The target was a thiaminase-2/PQQC domain-containing protein from diatoms (Bacillariophyta), or possibly one domain of it. Its site was an almost entirely helical surface, and the binder was a 112-residue nanobody.

Target sequence: MHTGFFREWGIDAAGVQQMPDTLLYTSYLKRVVATRPHAEGLVALLPCYWVYFHVGKCMLRLREELGNSVKRMPAFDAWIDMYAGEVFEQRVNEYIQLVDAACSTASSDTFNEMSNHFITACKLEYMFWDQALALKTWPHFDVI

Starting nanobody: EVQLVESGGGLVQAGGSLRLSCVASGITFPPPYMAWYRQPPGNERDWVATIFLSTTRYADSVKGRFTVSRDNAKNTLYLQMNSLEPEDTATYYCWDYLNDIWGQGTLVTVSS

The predicted pose of the binder on its target:
Amino acid sequence: MHTGFFREWGIDAAGVQQMPDTLLYTSYLKRVVATRPHAEGLVALLPCYWVYFHVGKCMLRLREELGNSVKRMPAFDAWIDMYAGEVFEQRVNEYIQLVDAACSTASSDTFNEMSNHFITACKLEYMFWDQALALKTWPHFDVI
Amino acid sequence: EVQLVESGGGLVQAGGSLRLSCVASGITFPPPYMAWYRQPPGNERDWVATIFLSTTRYADSVKGRFTVSRDNAKNTLYLQMNSLEPEDTATYYCWDYLNDIWGQGTLVTVSS
Repeated sequence: MHTGFFREWGIDAAGVQQMPDTLLYTSYLKRVVATRPHAEGLVALLPCYWVYFHVGKCMLRLREELGNSVKRMPAFDAWIDMYAGEVFEQRVNEYIQLVDAACSTASSDTFNEMSNHFITACKLEYMFWDQALALKTWPHFDVI
Repeated sequence: EVQLVESGGGLVQAGGSLRLSCVASGITFPPPYMAWYRQPPGNERDWVATIFLSTTRYADSVKGRFTVSRDNAKNTLYLQMNSLEPEDTATYYCWDYLNDIWGQGTLVTVSS
């Protein structure tokens, strides 16, 4: 599921007007960071780091397989170099260590909340990518 | 291609020990959220253990007897099973949440 999701989305992502799932995802993250204990905010942001790193590595592998057979805009190559690069990898590893330290000292209840935030953030990340791929817009309300 | 391959199952007498391996390929290892599940004969899959980053959690039925570990250099997740009981007889699966991929499973049979 997630591997297929990354392949479908990593090539076709394009800038569009703010869409419902983008607003939902950013609003969720802002709320957790602003209103929940620090550890929950740390873990809610983890998918932003790990998923982009993973997608970057996947796209790097695809680029190497395709070589010069596919012409790409320079922005796509820059994106791949950024998220598959060693500097970003180091940032991701440092962030993982920070989240891991918070998990290791968490009570069972706090750990359960952290795990729920990770799962929720992953789902919202999936919806964000799915929205971009499908070019989803706001629901239509004729009655109002 | 993303794959998880379990191994290390087999026949063991009650009270014995066994270590299962789950070798990952085609993924960024370690994934943040992996788990072990088991499916007893004729039953549904039951959660056994989770590893989230470096933190592990266990089902009550295996707590104190089973230990999850991993070797990042080998892209391998382990399940060390001690003090095995006949009720532990099942096919054991590893799972990567983010890629939603399961291994093929490895059969553990605990005889009395």

Numbering runs sequentially along each chain rather than following an antibody scheme. All structures and binding effects described here were computed, and none was measured.

In the starting model, the nanobody's CDR2 laid F52 against target V43, L46, C103, F111 and F118, with L53 beside it and S54 hydrogen-bonded to target D100. CDR1 met the target around W50 and F118, while CDR3 placed Y97 and L98 by target C122. Each trial edited the running best, initially this design, and was compared with it.

## Trial 1: R57W/N99Y

Predicted affinity following R57W/N99Y turned out lower. In the binder, R57 of CDR2 had rested on target F111, while N99 of CDR3 had no consistent partner. The variant could not be placed reliably on the target, so its contacts offered no explanation, and neither edit could be blamed alone. The starting design stayed.

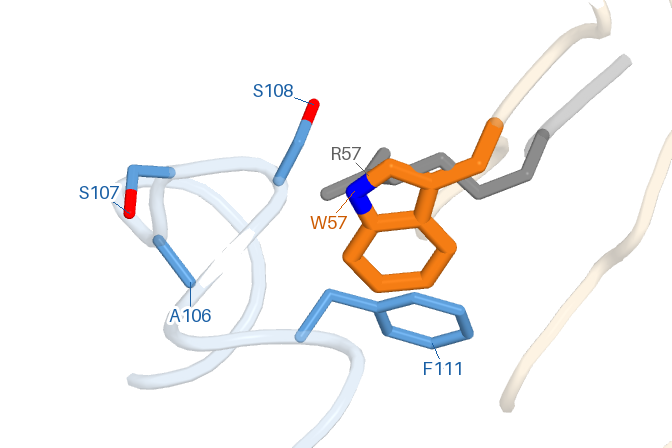
R57W with target A106, S107, S108 and F111, showing the old side chain in gray, the new one in orange and target residues in blue. Throughout, dashed lines are the polar contacts of just the one model drawn; the text counts only contacts that most of the models share.

## Trial 2: Y97Q

The Y97Q variant's computed affinity increased, making it the running best. The CDR3 tyrosine had lain against target I119 and C122, whereas glutamine only grazed N116 and I119. The nanobody also shifted: its F29 replaced T28 against target W50 and H54, and its Y33 moved from target F118 to S115. Since glutamine itself touched so little, the benefit may have come from this reseating.

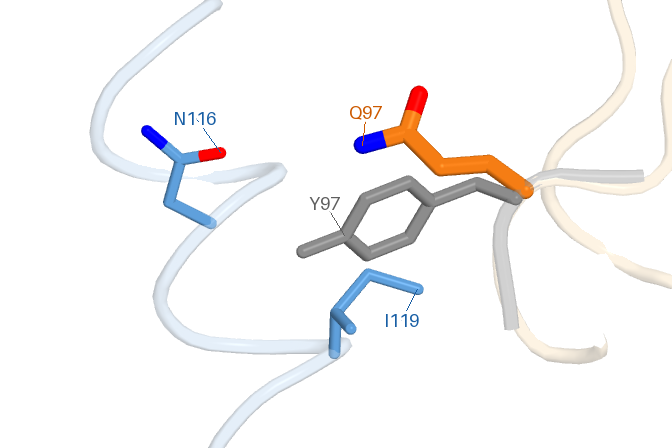
Y97Q beside target N116 and I119, with the old binder superimposed on the new pose.

## Trial 3: L53H

Once L53H was introduced, the nanobody became a weaker binder in the prediction, so leucine stayed. This CDR2 side chain had touched target L46, V99 and D100. Histidine kept only L46 and added W50, while binder S54 lost its backbone hydrogen bond to target D100. A polar ring probably suited this largely greasy patch poorly.

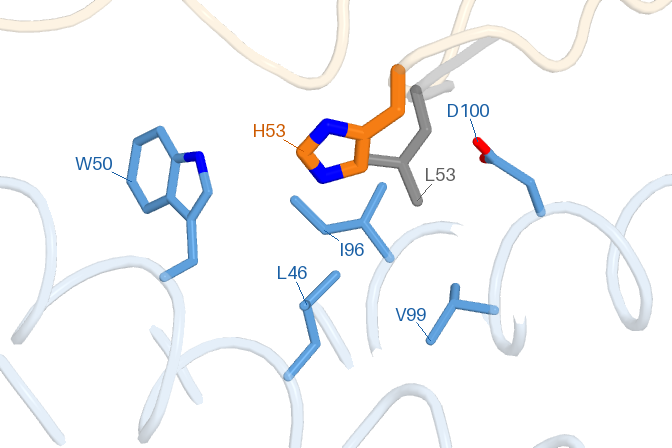
L53H among target L46, W50, I96, V99 and D100.

## Trial 4: F29I/T55W

With F29I/T55W engineered in, the target was predicted to find the nanobody a far looser partner, and both edits were dropped. Binder F29 in CDR1 had covered target W50 and H54, while T55 in CDR2 had hydrogen-bonded to target D100 and touched C103 and F111. No dependable pose emerged. Losing the ring at 29 or crowding position 55 could each have contributed.

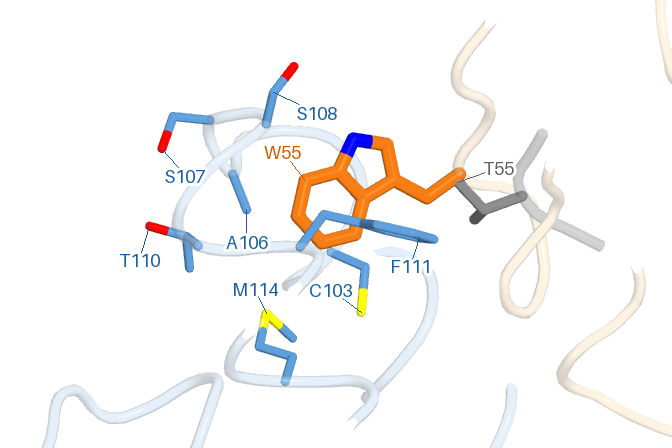
T55W with target C103, A106, S107, S108, T110, F111 and M114.

## Trial 5: F52W

The sequence containing F52W was modelled as binding more loosely and was set aside. Tryptophan kept the phenylalanine's contacts with target V43, C103, F111 and F118 and added M114 and S115, but binder Y33 lost target I119. Touching more of the target did not help, perhaps because the larger ring fitted this hydrophobic patch less comfortably.

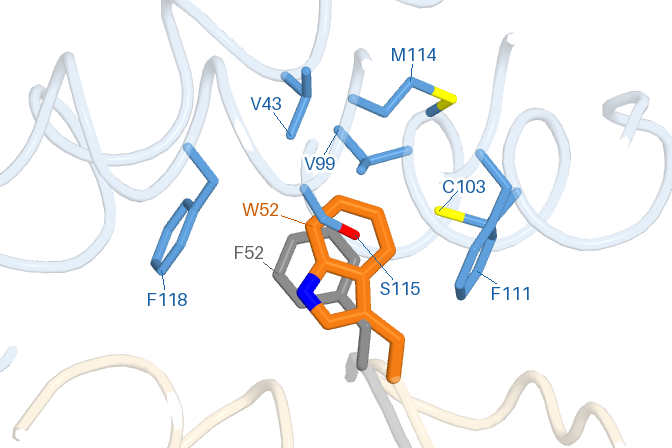
F52W among target V43, V99, C103, F111, M114, S115 and F118.

## Trial 6: L53F

Predicted affinity after L53F came out higher, and the edit joined Y97Q in the running best. Phenylalanine kept target L46 and exchanged V99 and D100 for W50, I96 and F118. Elsewhere, binder F52 gained target S115 and L98 gained target W50, although Y33 lost target I119. Histidine had also reached W50, so the advantage seemed to lie in a nonpolar ring that could engage the surrounding hydrophobic residues too.

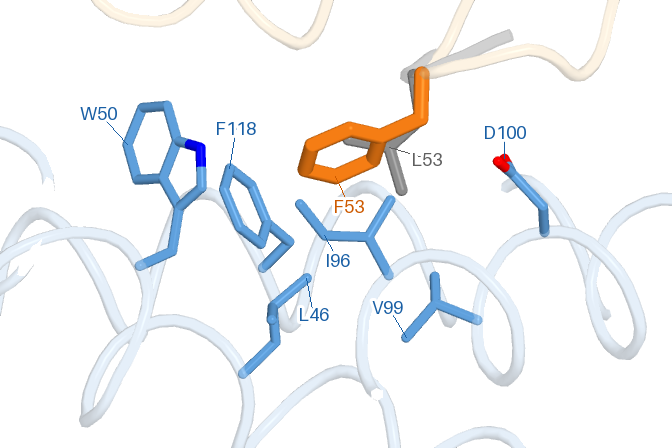
L53F among target L46, W50, I96, V99, D100 and F118.

## Trial 7: Y33G/S54H

The Y33G/S54H variant's modelled affinity rose, and both edits were carried forward. Glycine in CDR1 gave up the tyrosine's contact with target S115. Histidine in CDR2 preserved serine's backbone and side-chain hydrogen bonds to target D100 and also lay against that residue. Meanwhile, binder T28 left target C58, and binder F29 left target W50 and H54. A snugger fit around the aspartate may have outweighed these losses, but neither edit was tested alone.

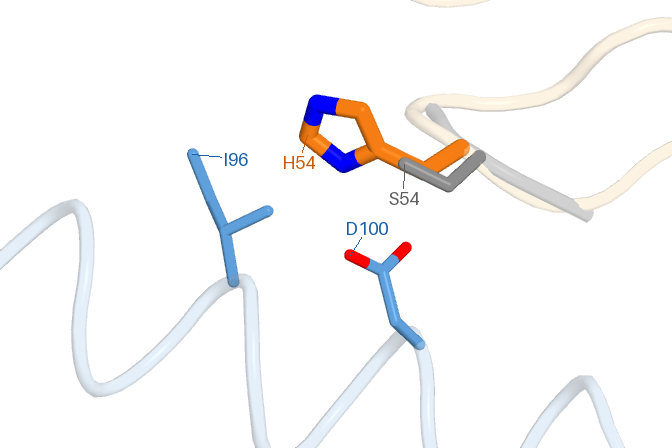
S54H beside target I96 and D100.

## Trial 8: R57Y

With R57Y introduced, the nanobody became a weaker predicted binder, and arginine was retained. Tyrosine kept the hydrogen bonds to the target backbone at C103 and A106, still touched F111, and added S108. Binder T55, however, lost target F111. Such similar contacts did not clearly explain the decline, though a flexible side chain may suit this helix end better than a rigid ring.

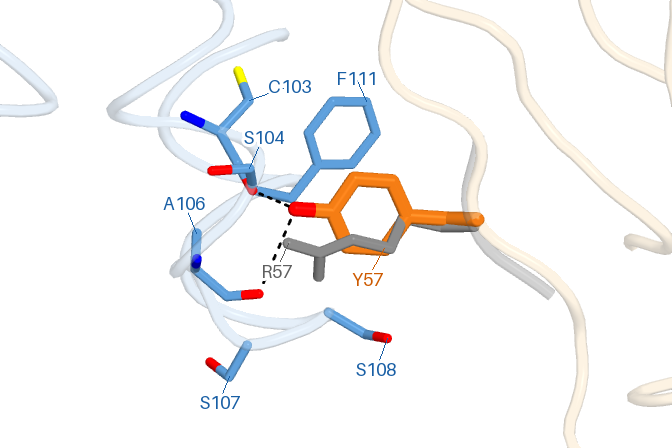
R57Y with target C103, S104, A106, S107, S108 and F111.

## Trial 9: F52L

With F52L built in, the target was expected to find the nanobody a looser partner, so the edit was discarded. Leucine held target F111 and S115 but no longer reached V43, C103 or F118, and binder F53 lost target W50. Hydrophobicity alone was apparently insufficient without the reach of the phenyl ring.

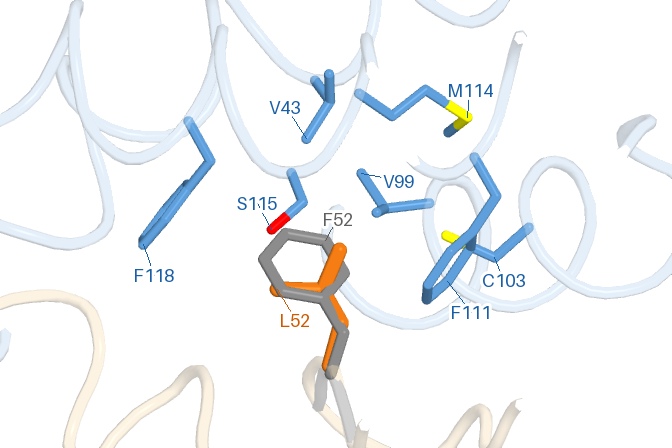
F52L among target V43, V99, C103, F111, M114, S115 and F118.

## Trial 10: L98R

The sequence containing L98R was predicted to bind far more loosely and was not kept. The CDR3 leucine had spanned target W50, I119 and C122, but arginine retained only C122. Binder F52 also lost target V43 and S115, and binder F53 lost target F118. Gains elsewhere, including binder F29 returning to target W50 and H54, did not compensate. A charge on this nonpolar surface was probably costly and seemed to unsettle CDR2 as well.

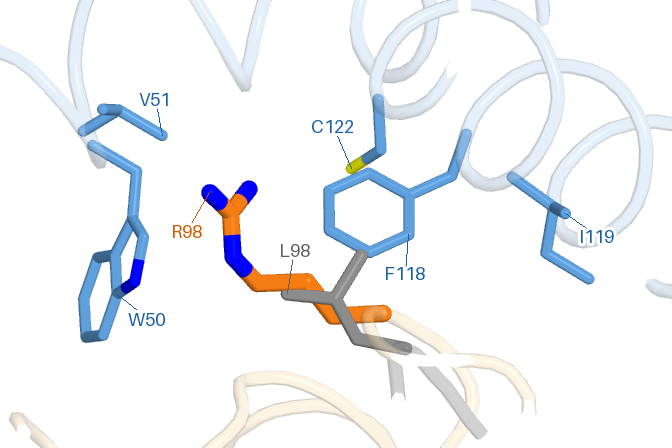
L98R with target W50, V51, F118, I119 and C122.

## Trial 11: T55Y/L98I

Computed affinity following T55Y/L98I turned out far lower, leaving the running best unchanged. Tyrosine kept threonine's contacts with target C103 and F111 and added S104, while isoleucine traded all of leucine's partners for target F118. Binder R57 lost its hydrogen bond to the target C103 backbone, and binder F52 lost target S115. Bulk at 55, altered branching at 98, or both could have been responsible.

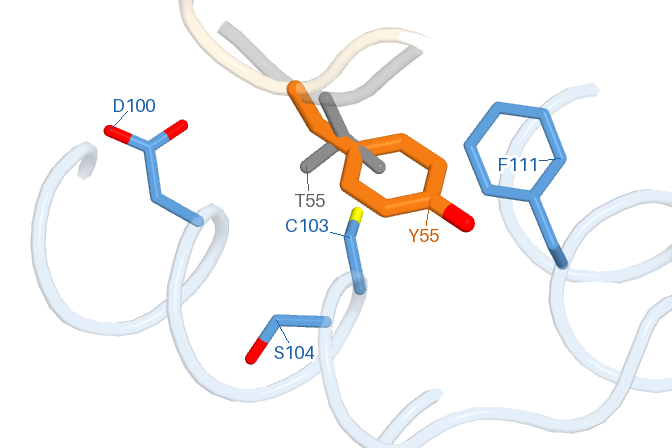
T55Y beside target D100, C103, S104 and F111.

## Trial 12: T28P

The T28P variant's predicted affinity was roughly maintained, and threonine stayed. This CDR1 residue had only brushed target H54 and C58, whereas proline settled against target H54. The firmer contact made little difference, suggesting a peripheral position.

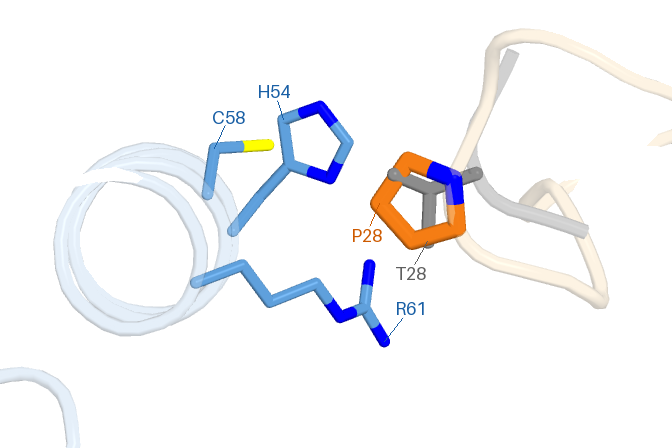
T28P beside target H54, C58 and R61.

## Trial 13: Q97H

Once Q97H was introduced, the modelled binding was neither appreciably tighter nor weaker, so glutamine remained. By now it rested on target I119. Histidine kept that contact, added N116 and hydrogen-bonded to S115. The new bond may merely have repaid the cost of removing water from the polar groups.

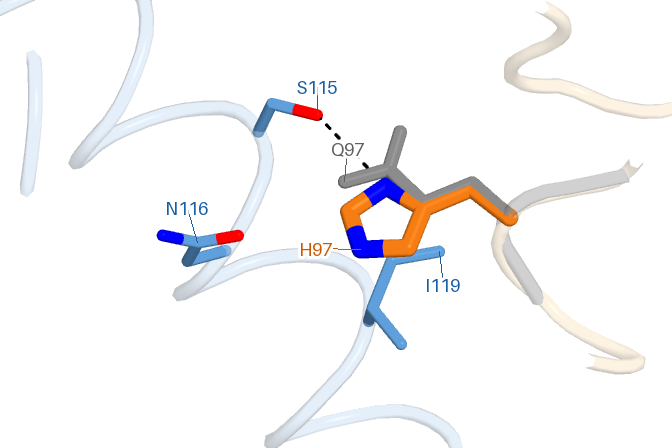
Q97H beside target S115, N116 and I119.

## Trial 14: T50V

With T50V engineered in, the target was predicted to find an essentially unchanged partner, and the edit was not adopted. At this CDR2 position, both threonine and the similarly shaped valine touched target F111, so the hydroxyl seemed to matter little.

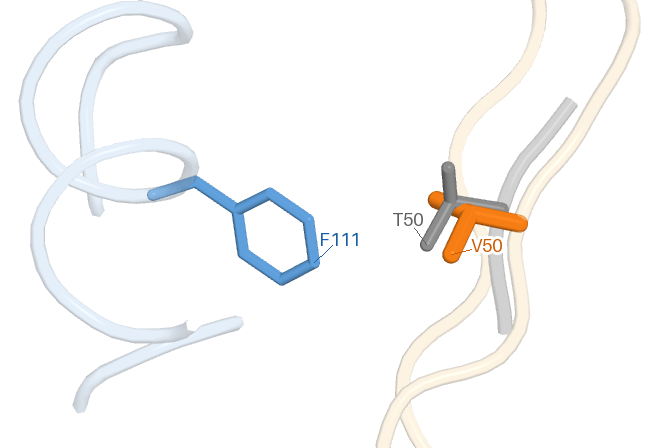
T50V beside target F111.

## Trial 15: F52R/L98Q

The sequence containing F52R/L98Q bound far more loosely in the prediction and was dropped. Binder F52 had covered the target patch around F111 and F118, and binder L98 the one around W50 and C122. The variant had no trustworthy placement. Polar replacements plausibly suited neither patch, although their effects could not be separated.

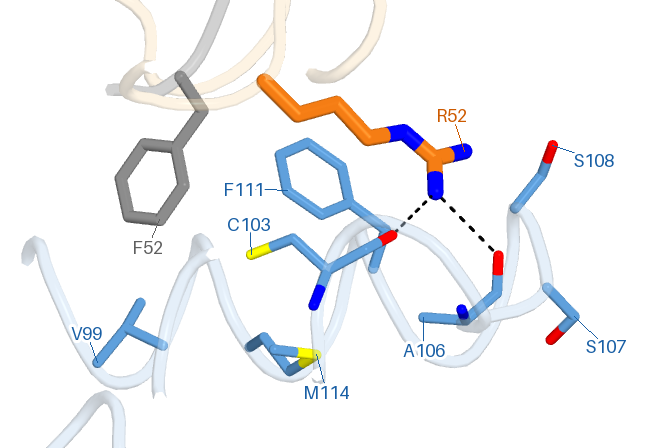
F52R with target V99, C103, A106, S107, S108, F111 and M114.

## Trial 16: F52I

Predicted affinity following F52I came out far lower, and phenylalanine stayed. Isoleucine retained target C103 and F111 but lost V43, S115 and F118. Binder T50, F53 and L98 also lost target F111, F118 and I119, respectively, and new CDR1 contacts did not make up for this. Branching near the backbone may explain why isoleucine fared worse than leucine.

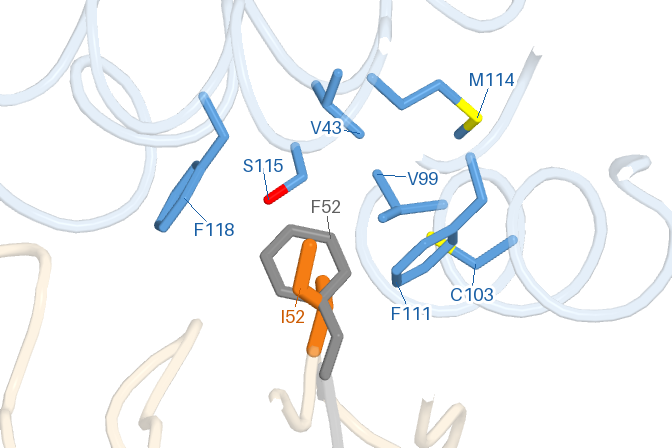
F52I among target V43, V99, C103, F111, M114, S115 and F118.

## The overall best

The best design carried Y33G/L53F/S54H/Y97Q. It was predicted to bind far better than the start, with moderate confidence in the modelled interface.

Final nanobody: EVQLVESGGGLVQAGGSLRLSCVASGITFPPPGMAWYRQPPGNERDWVATIFFHTTRYADSVKGRFTVSRDNAKNTLYLQMNSLEPEDTATYYCWDQLNDIWGQGTLVTVSS

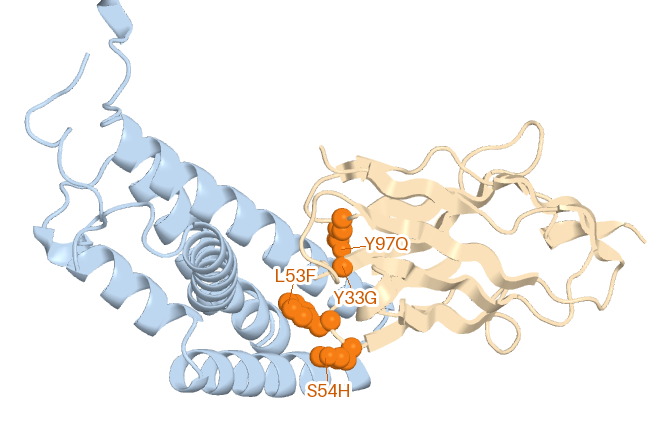
The final complex, with the target in pale blue, the binder in pale orange and side chains that differ from the start as orange spheres.

## What this target wants

The predictions favored a hydrophobic core built from binder positions 52, 53 and 98. Phenylalanine suited 52, against target V43, C103, F111 and F118, and also 53, against target L46, W50, I96 and F118. Leucine suited 98, across target W50, I119 and C122. Beside this core, the favored design had histidine at 54 hydrogen-bonding to target D100, a small threonine at 55, and arginine at 57 reaching the target backbone at C103 and A106.

At binder position 97, glutamine was preferred to tyrosine, and histidine served about equally well. Positions 28 and 50 tolerated the edits tried, while glycine at 33 was seen only alongside histidine at 54. The predictions argued against larger or aliphatic replacements at 52, a polar ring at 53, tyrosine at 57 and a positive charge at 98. Bulky aromatics at 55 also looked unfavorable, though they were tried only with other edits.